# Mutating a minibinder against a sulfatase-modifying factor enzyme-like domain

The target is a sulfatase-modifying factor enzyme-like domain-containing protein from the Bacteroidota/Chlorobiota group.

Target sequence: MRSLFALLLLGFISSPLQDHSGMIKIPAGELRPFLLLAGQNGRIKVHSFYLDIHAVTNDEFLQFVKANPRWKRSGVSRAFADSNYLKQWAGDIEIGDDRIRNSPVTNISWFAANAYCKWKGKRLPTMDEWEYAAGAPPVNAKRGRDLSRIILEWYDHPNPAVLPVVGSTYKNRFGVYDMHGLIWEWVEDFNSVMPGSENRGPGGNPFVCGAGALGTANKEDYAAYMRYAFRESLQAAYTVGGLGFRCAQDIE

Starting binder sequence: MKWVFVLEIKEKKDNKEKPASIIAEGDDDPKDGMSKIVKELRKRDVDDEIIPKNIRLVRKPEDKI

Predicted structure:
């Protein structure tokens, strides 16, 4: 009777109310991955999911730190974030520079990003989800704002001292902002693309690349190499001034 | 914190392939190193003459936690 009662209770207990504000539903589709893993075909099915329309801002992350004091700059364990964690803030709960309140939060670890998303009832996107969502062309791409140009122009310059506000680069056809041209973003599985050396190409080459092996003519493919290489170079506790995140959520 | 980009490539000239490396360094922001790599690839015309073979981004060991 207790087990059946518990099953019936779980069946009628609604999940905590999911807050989809600030998110958009990404339709199901297929991703053609830039880097092919051994045994992977040329297409990956991506189920529909919710994605934040912009990266998490410094002001939003400040609310998380206030609610979760273990994530204060002075209180965080070095096992969970390196010594650059929130170095741009004036103090534990003081952003200090109002110009960055609505800029992406950066200098946060994977652990901090994951904890934030879980605190919101969300998760980090997978690499496939992120790449699928980021592959959508800009709205009005025919007016000289194609995706290739955005990506390559971003790599032309170092990061500015004050990162632009979220929503400031472009909106894509899914309705998501700044998937390129603002920051690198943490994903759930950031270093799973190149498992052990024996799972790589001949001679332990870290890349098994269909496009790169064919001498690709597309310059954005090279930017994708750089993005994947950056992900593979990370450890979960690393913090980087151009590395932030956004959250994703399953469809109930 | 220091970042080193090492891009191993094959240059394709006169129907011959030969190995080459592009190395860039940056101090605090890996984007500086990546920008140098992209600039160098533009000088070399990335279309048919550059075949990426291996790419890695390395954080120097002394920058550990």

All structures are computed, and every binding outcome is predicted from them rather than measured.

## Candidate 1: L to V at position 7, I to V at position 37, R to K at position 59

Note on these mutations: predicted binding stays put, so the starting design remains the incumbent. Binder V37 still rests against target M226, and K59 keeps arginine's salt bridge to target D82 and its contact with Y238. Neither residue at position 7 steadily touches the target.

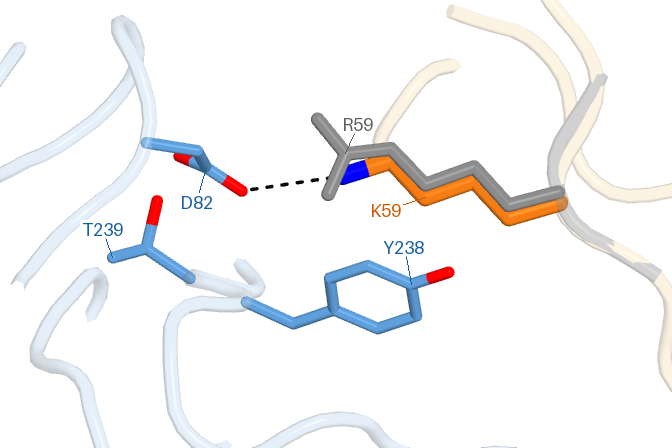
R (gray) to K (orange) at position 59, with target D82, Y238 and T239 in blue. Only one of the repeated predictions is pictured each time, with dashes for its possible hydrogen bonds; a bond that most other predictions lack is treated as absent in the text.

## Candidate 2: K to Y at position 53, I to M at position 55, L to Q at position 57

Computationally, this candidate binds comparably to the incumbent, which stays. On the binder's third strand, Y53 only grazes the target. M55 loses target F207 but adds a backbone hydrogen bond to Y225, while Q57 keeps target S233 and loses F230. Gains and losses may cancel.

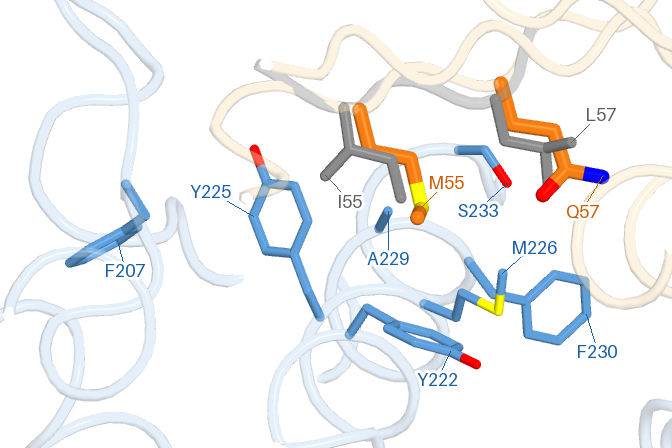
I to M at position 55 and L to Q at position 57, near target Y225, F230 and S233.

## Candidate 3: R to Q at position 42, V to E at position 46, I to V at position 65

With these installed, the design is predicted to be an inferior binder and is dropped. Its placement is too uncertain to read new contacts. The incumbent's helical R42 forms a salt bridge with target D156, which neutral glutamine cannot reproduce, though the other mutations may also matter.

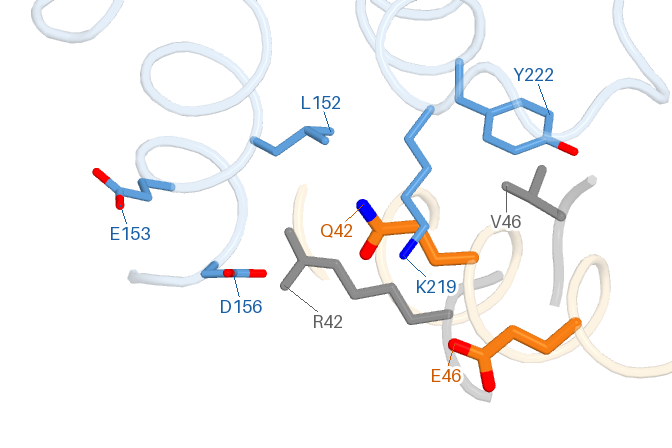
R to Q at position 42 and V to E at position 46, near target L152, D156 and K219.

## Candidate 4: V to H at position 38, L to S at position 57, I to V at position 65

Predicted change in binding: essentially none, and the incumbent stays. Binder H38 keeps valine's contact with target Y155 and adds hydrogen bonds to D156 and the L152 backbone. Binder S57 trades leucine's packing for a hydrogen bond to target S233. The binder shifts and its I37 leaves target M226, perhaps offsetting the polar gains.

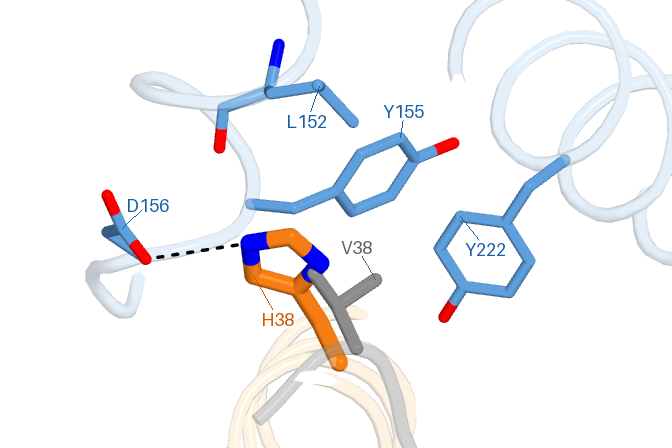
V to H at position 38, near target L152, Y155 and D156.

## Candidate 5: W to F at position 3, L to S at position 7, R to Y at position 59

This trio vs. the incumbent: predicted weaker, and not kept. No reliable bound arrangement emerges. In the incumbent, W3 and R59 both lie against target Y238, and R59 pairs with target D82. Losing that positive charge is one plausible cost.

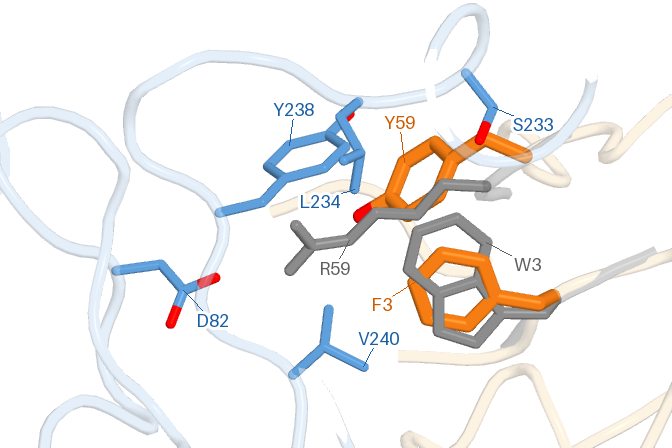
R to Y at position 59 and W to F at position 3, near target D82 and Y238.

## Candidate 6: F to W at position 5, I to V at position 50, I to A at position 55

Note on these mutations: predicted binding goes up sharply, making this the incumbent. On the binder's first strand, W5 reaches target F230 as well as the M226 that phenylalanine touches. Binder A55 keeps target Y225 and M226 but gives up F207 and A229, while V50 only brushes target K219.

The binder resettles, its D45 gaining a salt bridge to target K219 and its V38 reaching target Y222. A larger ring paired with a smaller side chain may fit this hydrophobic surface better, but no mutation is tested alone.

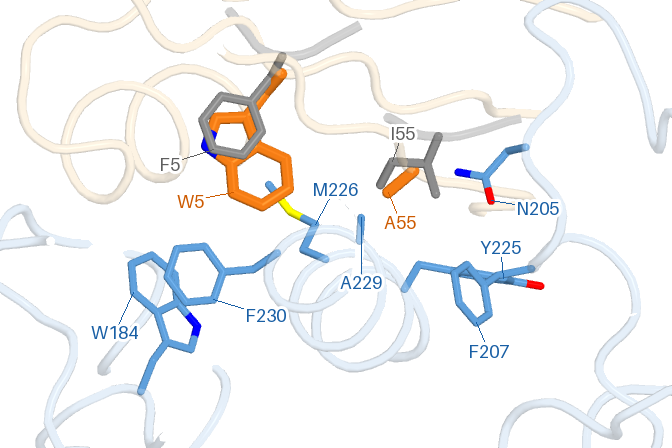
I to A at position 55 and F to W at position 5, near target Y225, M226 and F230.

## Candidate 7: P to T at position 30, I to A at position 37, D to N at position 45

Computationally, this candidate binds far less favorably than the incumbent and is dropped. Along the binder's helix, P30 nestles against target W184, F230 and V240, whereas T30 hydrogen-bonds to W184 and packs only against F230. A37 loses target M226, and N45 loses the salt bridge to target K219. Reduced nonpolar coverage may explain the decline.

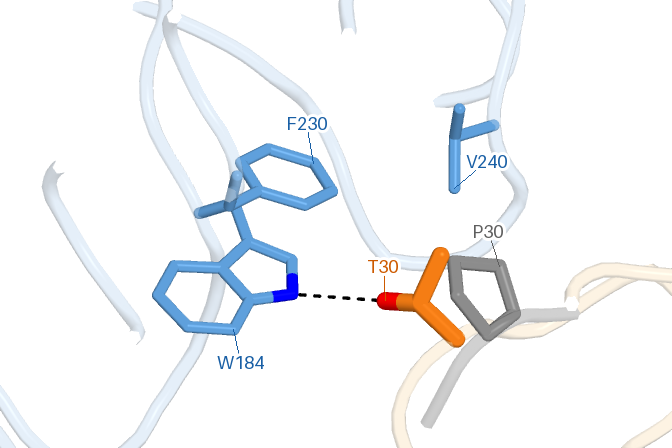
P to T at position 30, near target W184, F230 and V240.

## Candidate 8: D to P at position 29

With proline installed, the binder is predicted to be far inferior, and the incumbent stays. Aspartate in this loop only skims target N159, while proline contacts both N159 and G241. However, the binder moves, separating its L7 from target Y222 and its P30 from target F230. Consecutive prolines may constrain the entry to the helix unfavorably.

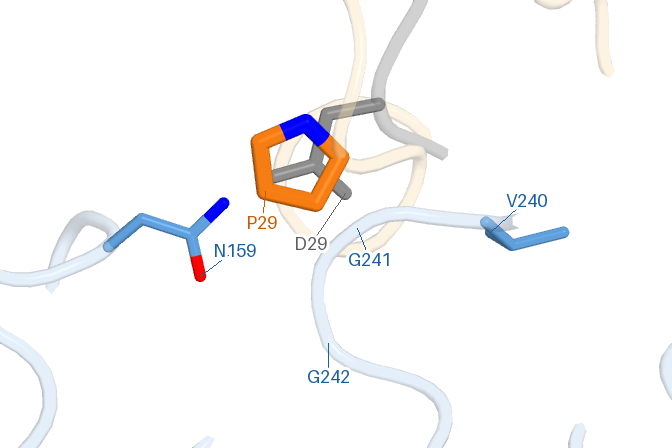
D to P at position 29, near target N159 and G241.

## Candidate 9: L to F at position 7, L to R at position 41, R to K at position 59

Predicted change in binding: a large decrease, so nothing is kept. Binder L7 and L41 both press against target Y222, but neither replacement holds a steady contact in the shifted complex. K59 retains the salt bridge to target D82, so suspicion falls on putting bulk and charge in place of the leucines.

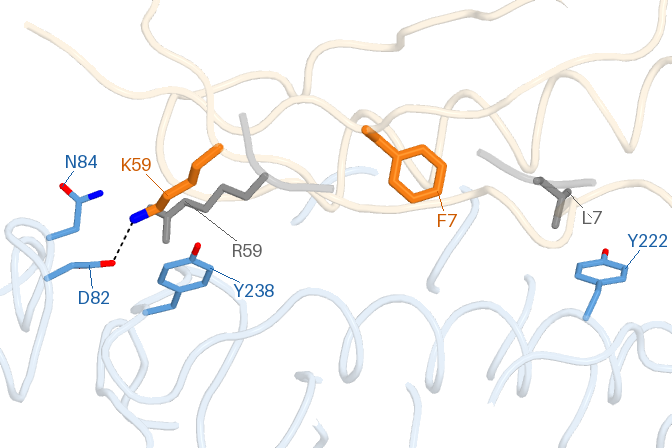
R to K at position 59 and L to F at position 7, near target D82, Y222 and Y238.

## Candidate 10: K to P at position 31, D to I at position 32, P to V at position 52

These mutations vs. the incumbent: predicted much weaker, and discarded. Binder K31 hydrogen-bonds to the backbone of target W154 and H157. Proline has no donor and loses both bonds. Binder I32 makes no steady contact, and V52 loses target K219 and D221 while gaining a backbone bond to T216. Either the helix or the strand change could be responsible.

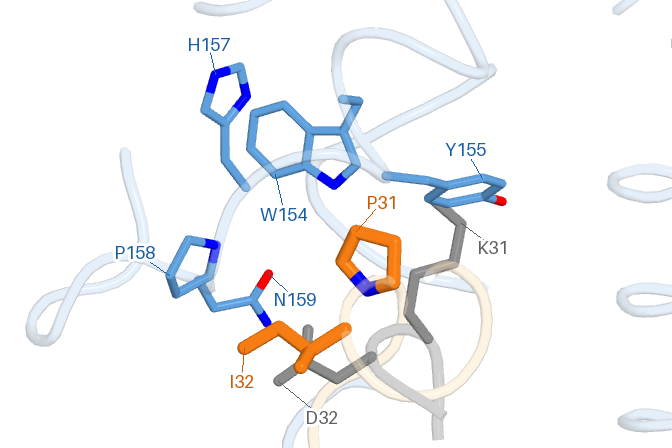
K to P at position 31 and D to I at position 32, near target W154 and H157, with the old binder overlaid on the new pose.

## Candidate 11: N to A at position 54

Note on this mutation: predicted binding holds steady, and the incumbent stays. Asparagine only grazes target V208 and Y225, and alanine still grazes Y225, suggesting that the amide contributes little.

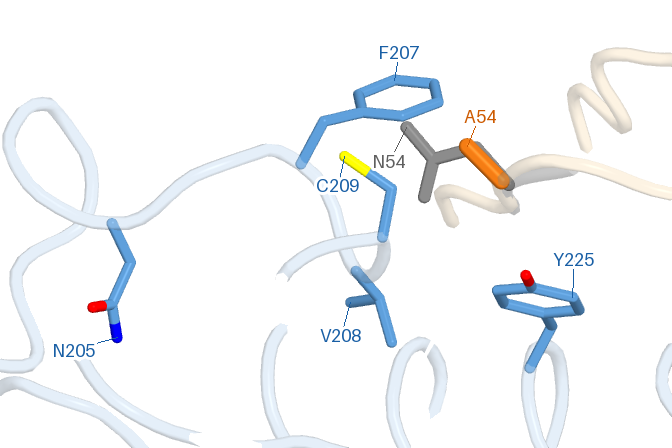
N to A at position 54, near target V208 and Y225.

## Candidate 12: L to F at position 7, S to R at position 35, P to F at position 52

Computationally, this binder compares very unfavorably with the incumbent and is set aside. Position 7 switches from target Y222 to M226, and binder F52 exchanges target K219 and D221 for T216. Binder R35 adds contacts with target Y155 and D156, but D45 loses its salt bridge. The two new rings may push the binder out of position.

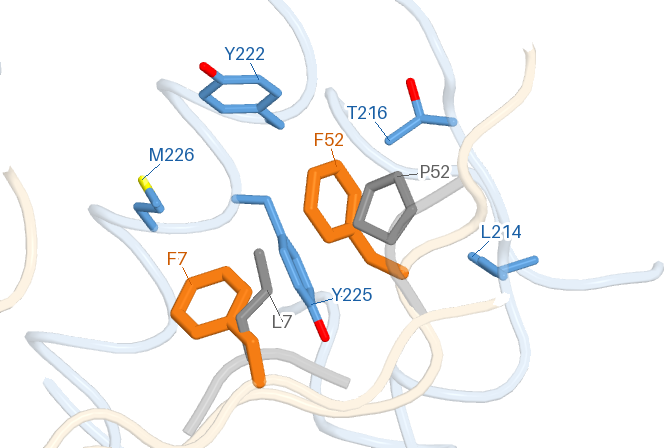
P to F at position 52 and L to F at position 7, near target T216, Y222 and M226, with the old binder overlaid on the new pose.

## Candidate 13: L to A at position 57

With alanine installed, the design is predicted to be a superior binder and becomes the incumbent. Leucine lies against target F230 and S233, whereas alanine only skims A229 and S233. Binder W3 now reaches target F230, and R59 adds a hydrogen bond to the backbone of target T239. Trimming this side chain apparently lets its neighbors fit better.

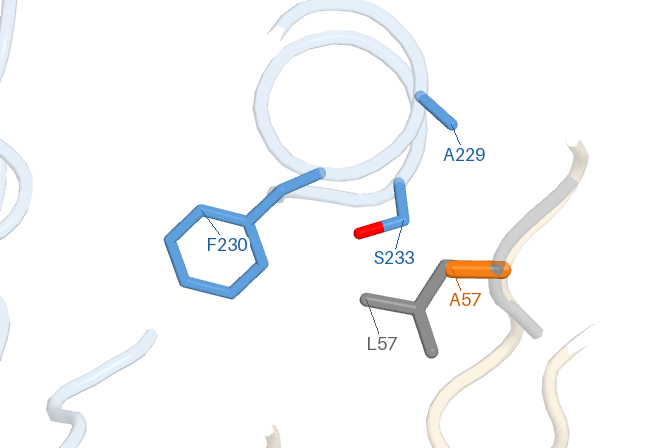
L to A at position 57, near target A229, F230 and S233.

## Candidate 14: E to L at position 8, P to L at position 52, N to A at position 54

Predicted change in binding: a large decrease, leaving the incumbent in place. Position 8 stays off the interface, and binder A54 picks up target F207. L52 exchanges proline's contact with target K219 for a backbone bond to T216. The binder shifts and its L7 and V38 leave target Y222, possibly because proline no longer shapes the strand.

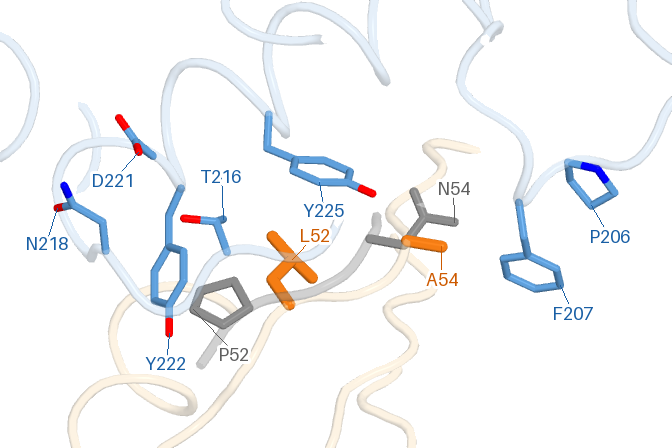
P to L at position 52 and N to A at position 54, near target F207, T216 and Y222.

## Candidate 15: R to N at position 59

Asparagine vs. the incumbent's arginine: predicted much weaker, and not kept. Binder N59 touches and hydrogen-bonds to target Y238, but loses the D82 salt bridge and the T239 backbone bond. With lysine tolerated in candidate 1, this suggests the site needs a long, positive side chain.

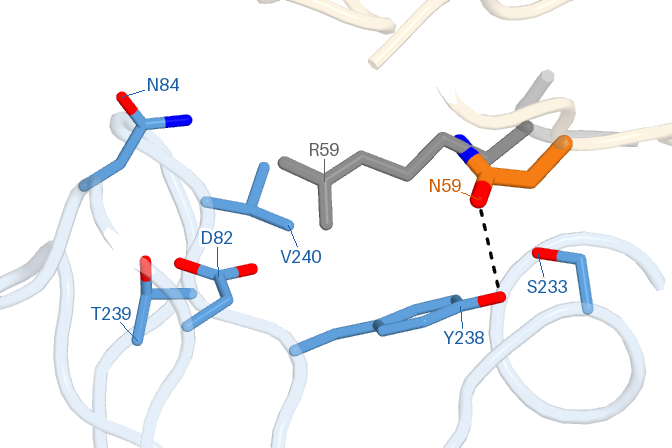
R to N at position 59, near target D82, Y238 and T239.

## Candidate 16: P to L at position 52, N to A at position 54, R to K at position 56

Note on this set: predicted binding falls steeply, and the incumbent stays. Binder K56 gains target G201, and A54 remains peripheral. L52 again bonds to the backbone of target T216, while binder L7 and V38 again lose target Y222. The repetition implicates the loss of proline without isolating it.

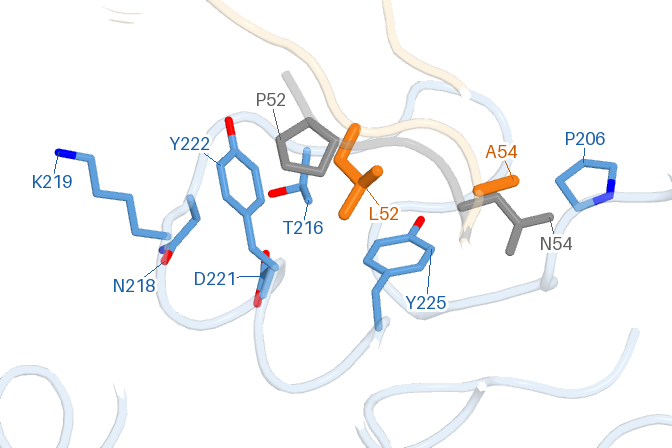
P to L at position 52 and N to A at position 54, near target T216, K219 and Y222.

## Candidate 17: I to V at position 37, D to S at position 45, K to R at position 53

Computationally, this candidate binds about as well as the incumbent, which stays. Binder V37 keeps target M226, and R53 keeps the backbone bond to target Y225. S45 loses the salt bridge to target K219. Either that pair is dispensable or new packing by binder W5 and V38 compensates.

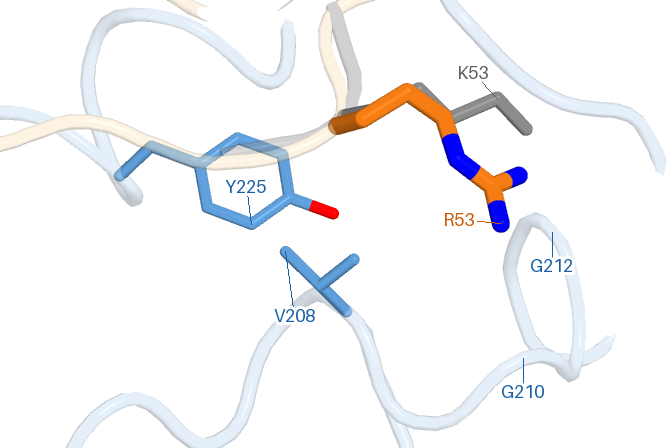
K to R at position 53, near target V208 and Y225.

## The final design and what the target favors

Candidate 13 is the best overall, with a confidently modeled interface and far better predicted binding than the start. It carries F to W at position 5, I to V at position 50, I to A at position 55 and L to A at position 57.

Final sequence: MKWVWVLEIKEKKDNKEKPASIIAEGDDDPKDGMSKIVKELRKRDVDDEVIPKNARAVRKPEDKI

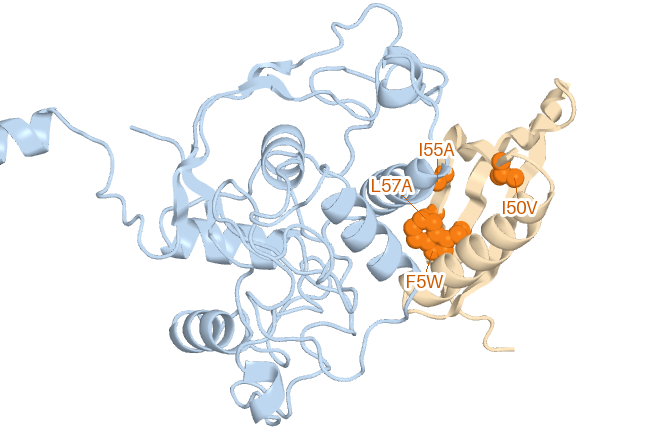
The final complex, with the target pale blue, the binder pale orange and the mutated side chains as orange spheres.

The predictions favor a closely fitted nonpolar center. Binder W3, W5, P30, M34 and I37 together cover target W184, M226 and F230, while aliphatic L7, V38 and L41 meet target Y222. Alanine is favored at binder position 57, the only gain shown in isolation, and at 55 in company with W5 and V50.

Around that center, the models favor a long, positive side chain at binder position 59 for target D82, and probably a hydrogen-bond donor such as lysine at 31 for the target backbone. They disfavor proline at 29 and a short, neutral residue at 59. Combined mutations also argue against replacing binder P30 or P52, or placing phenylalanine at 7 or arginine at 41. New local contacts appear to help little when they displace the packing around target Y222 and F230.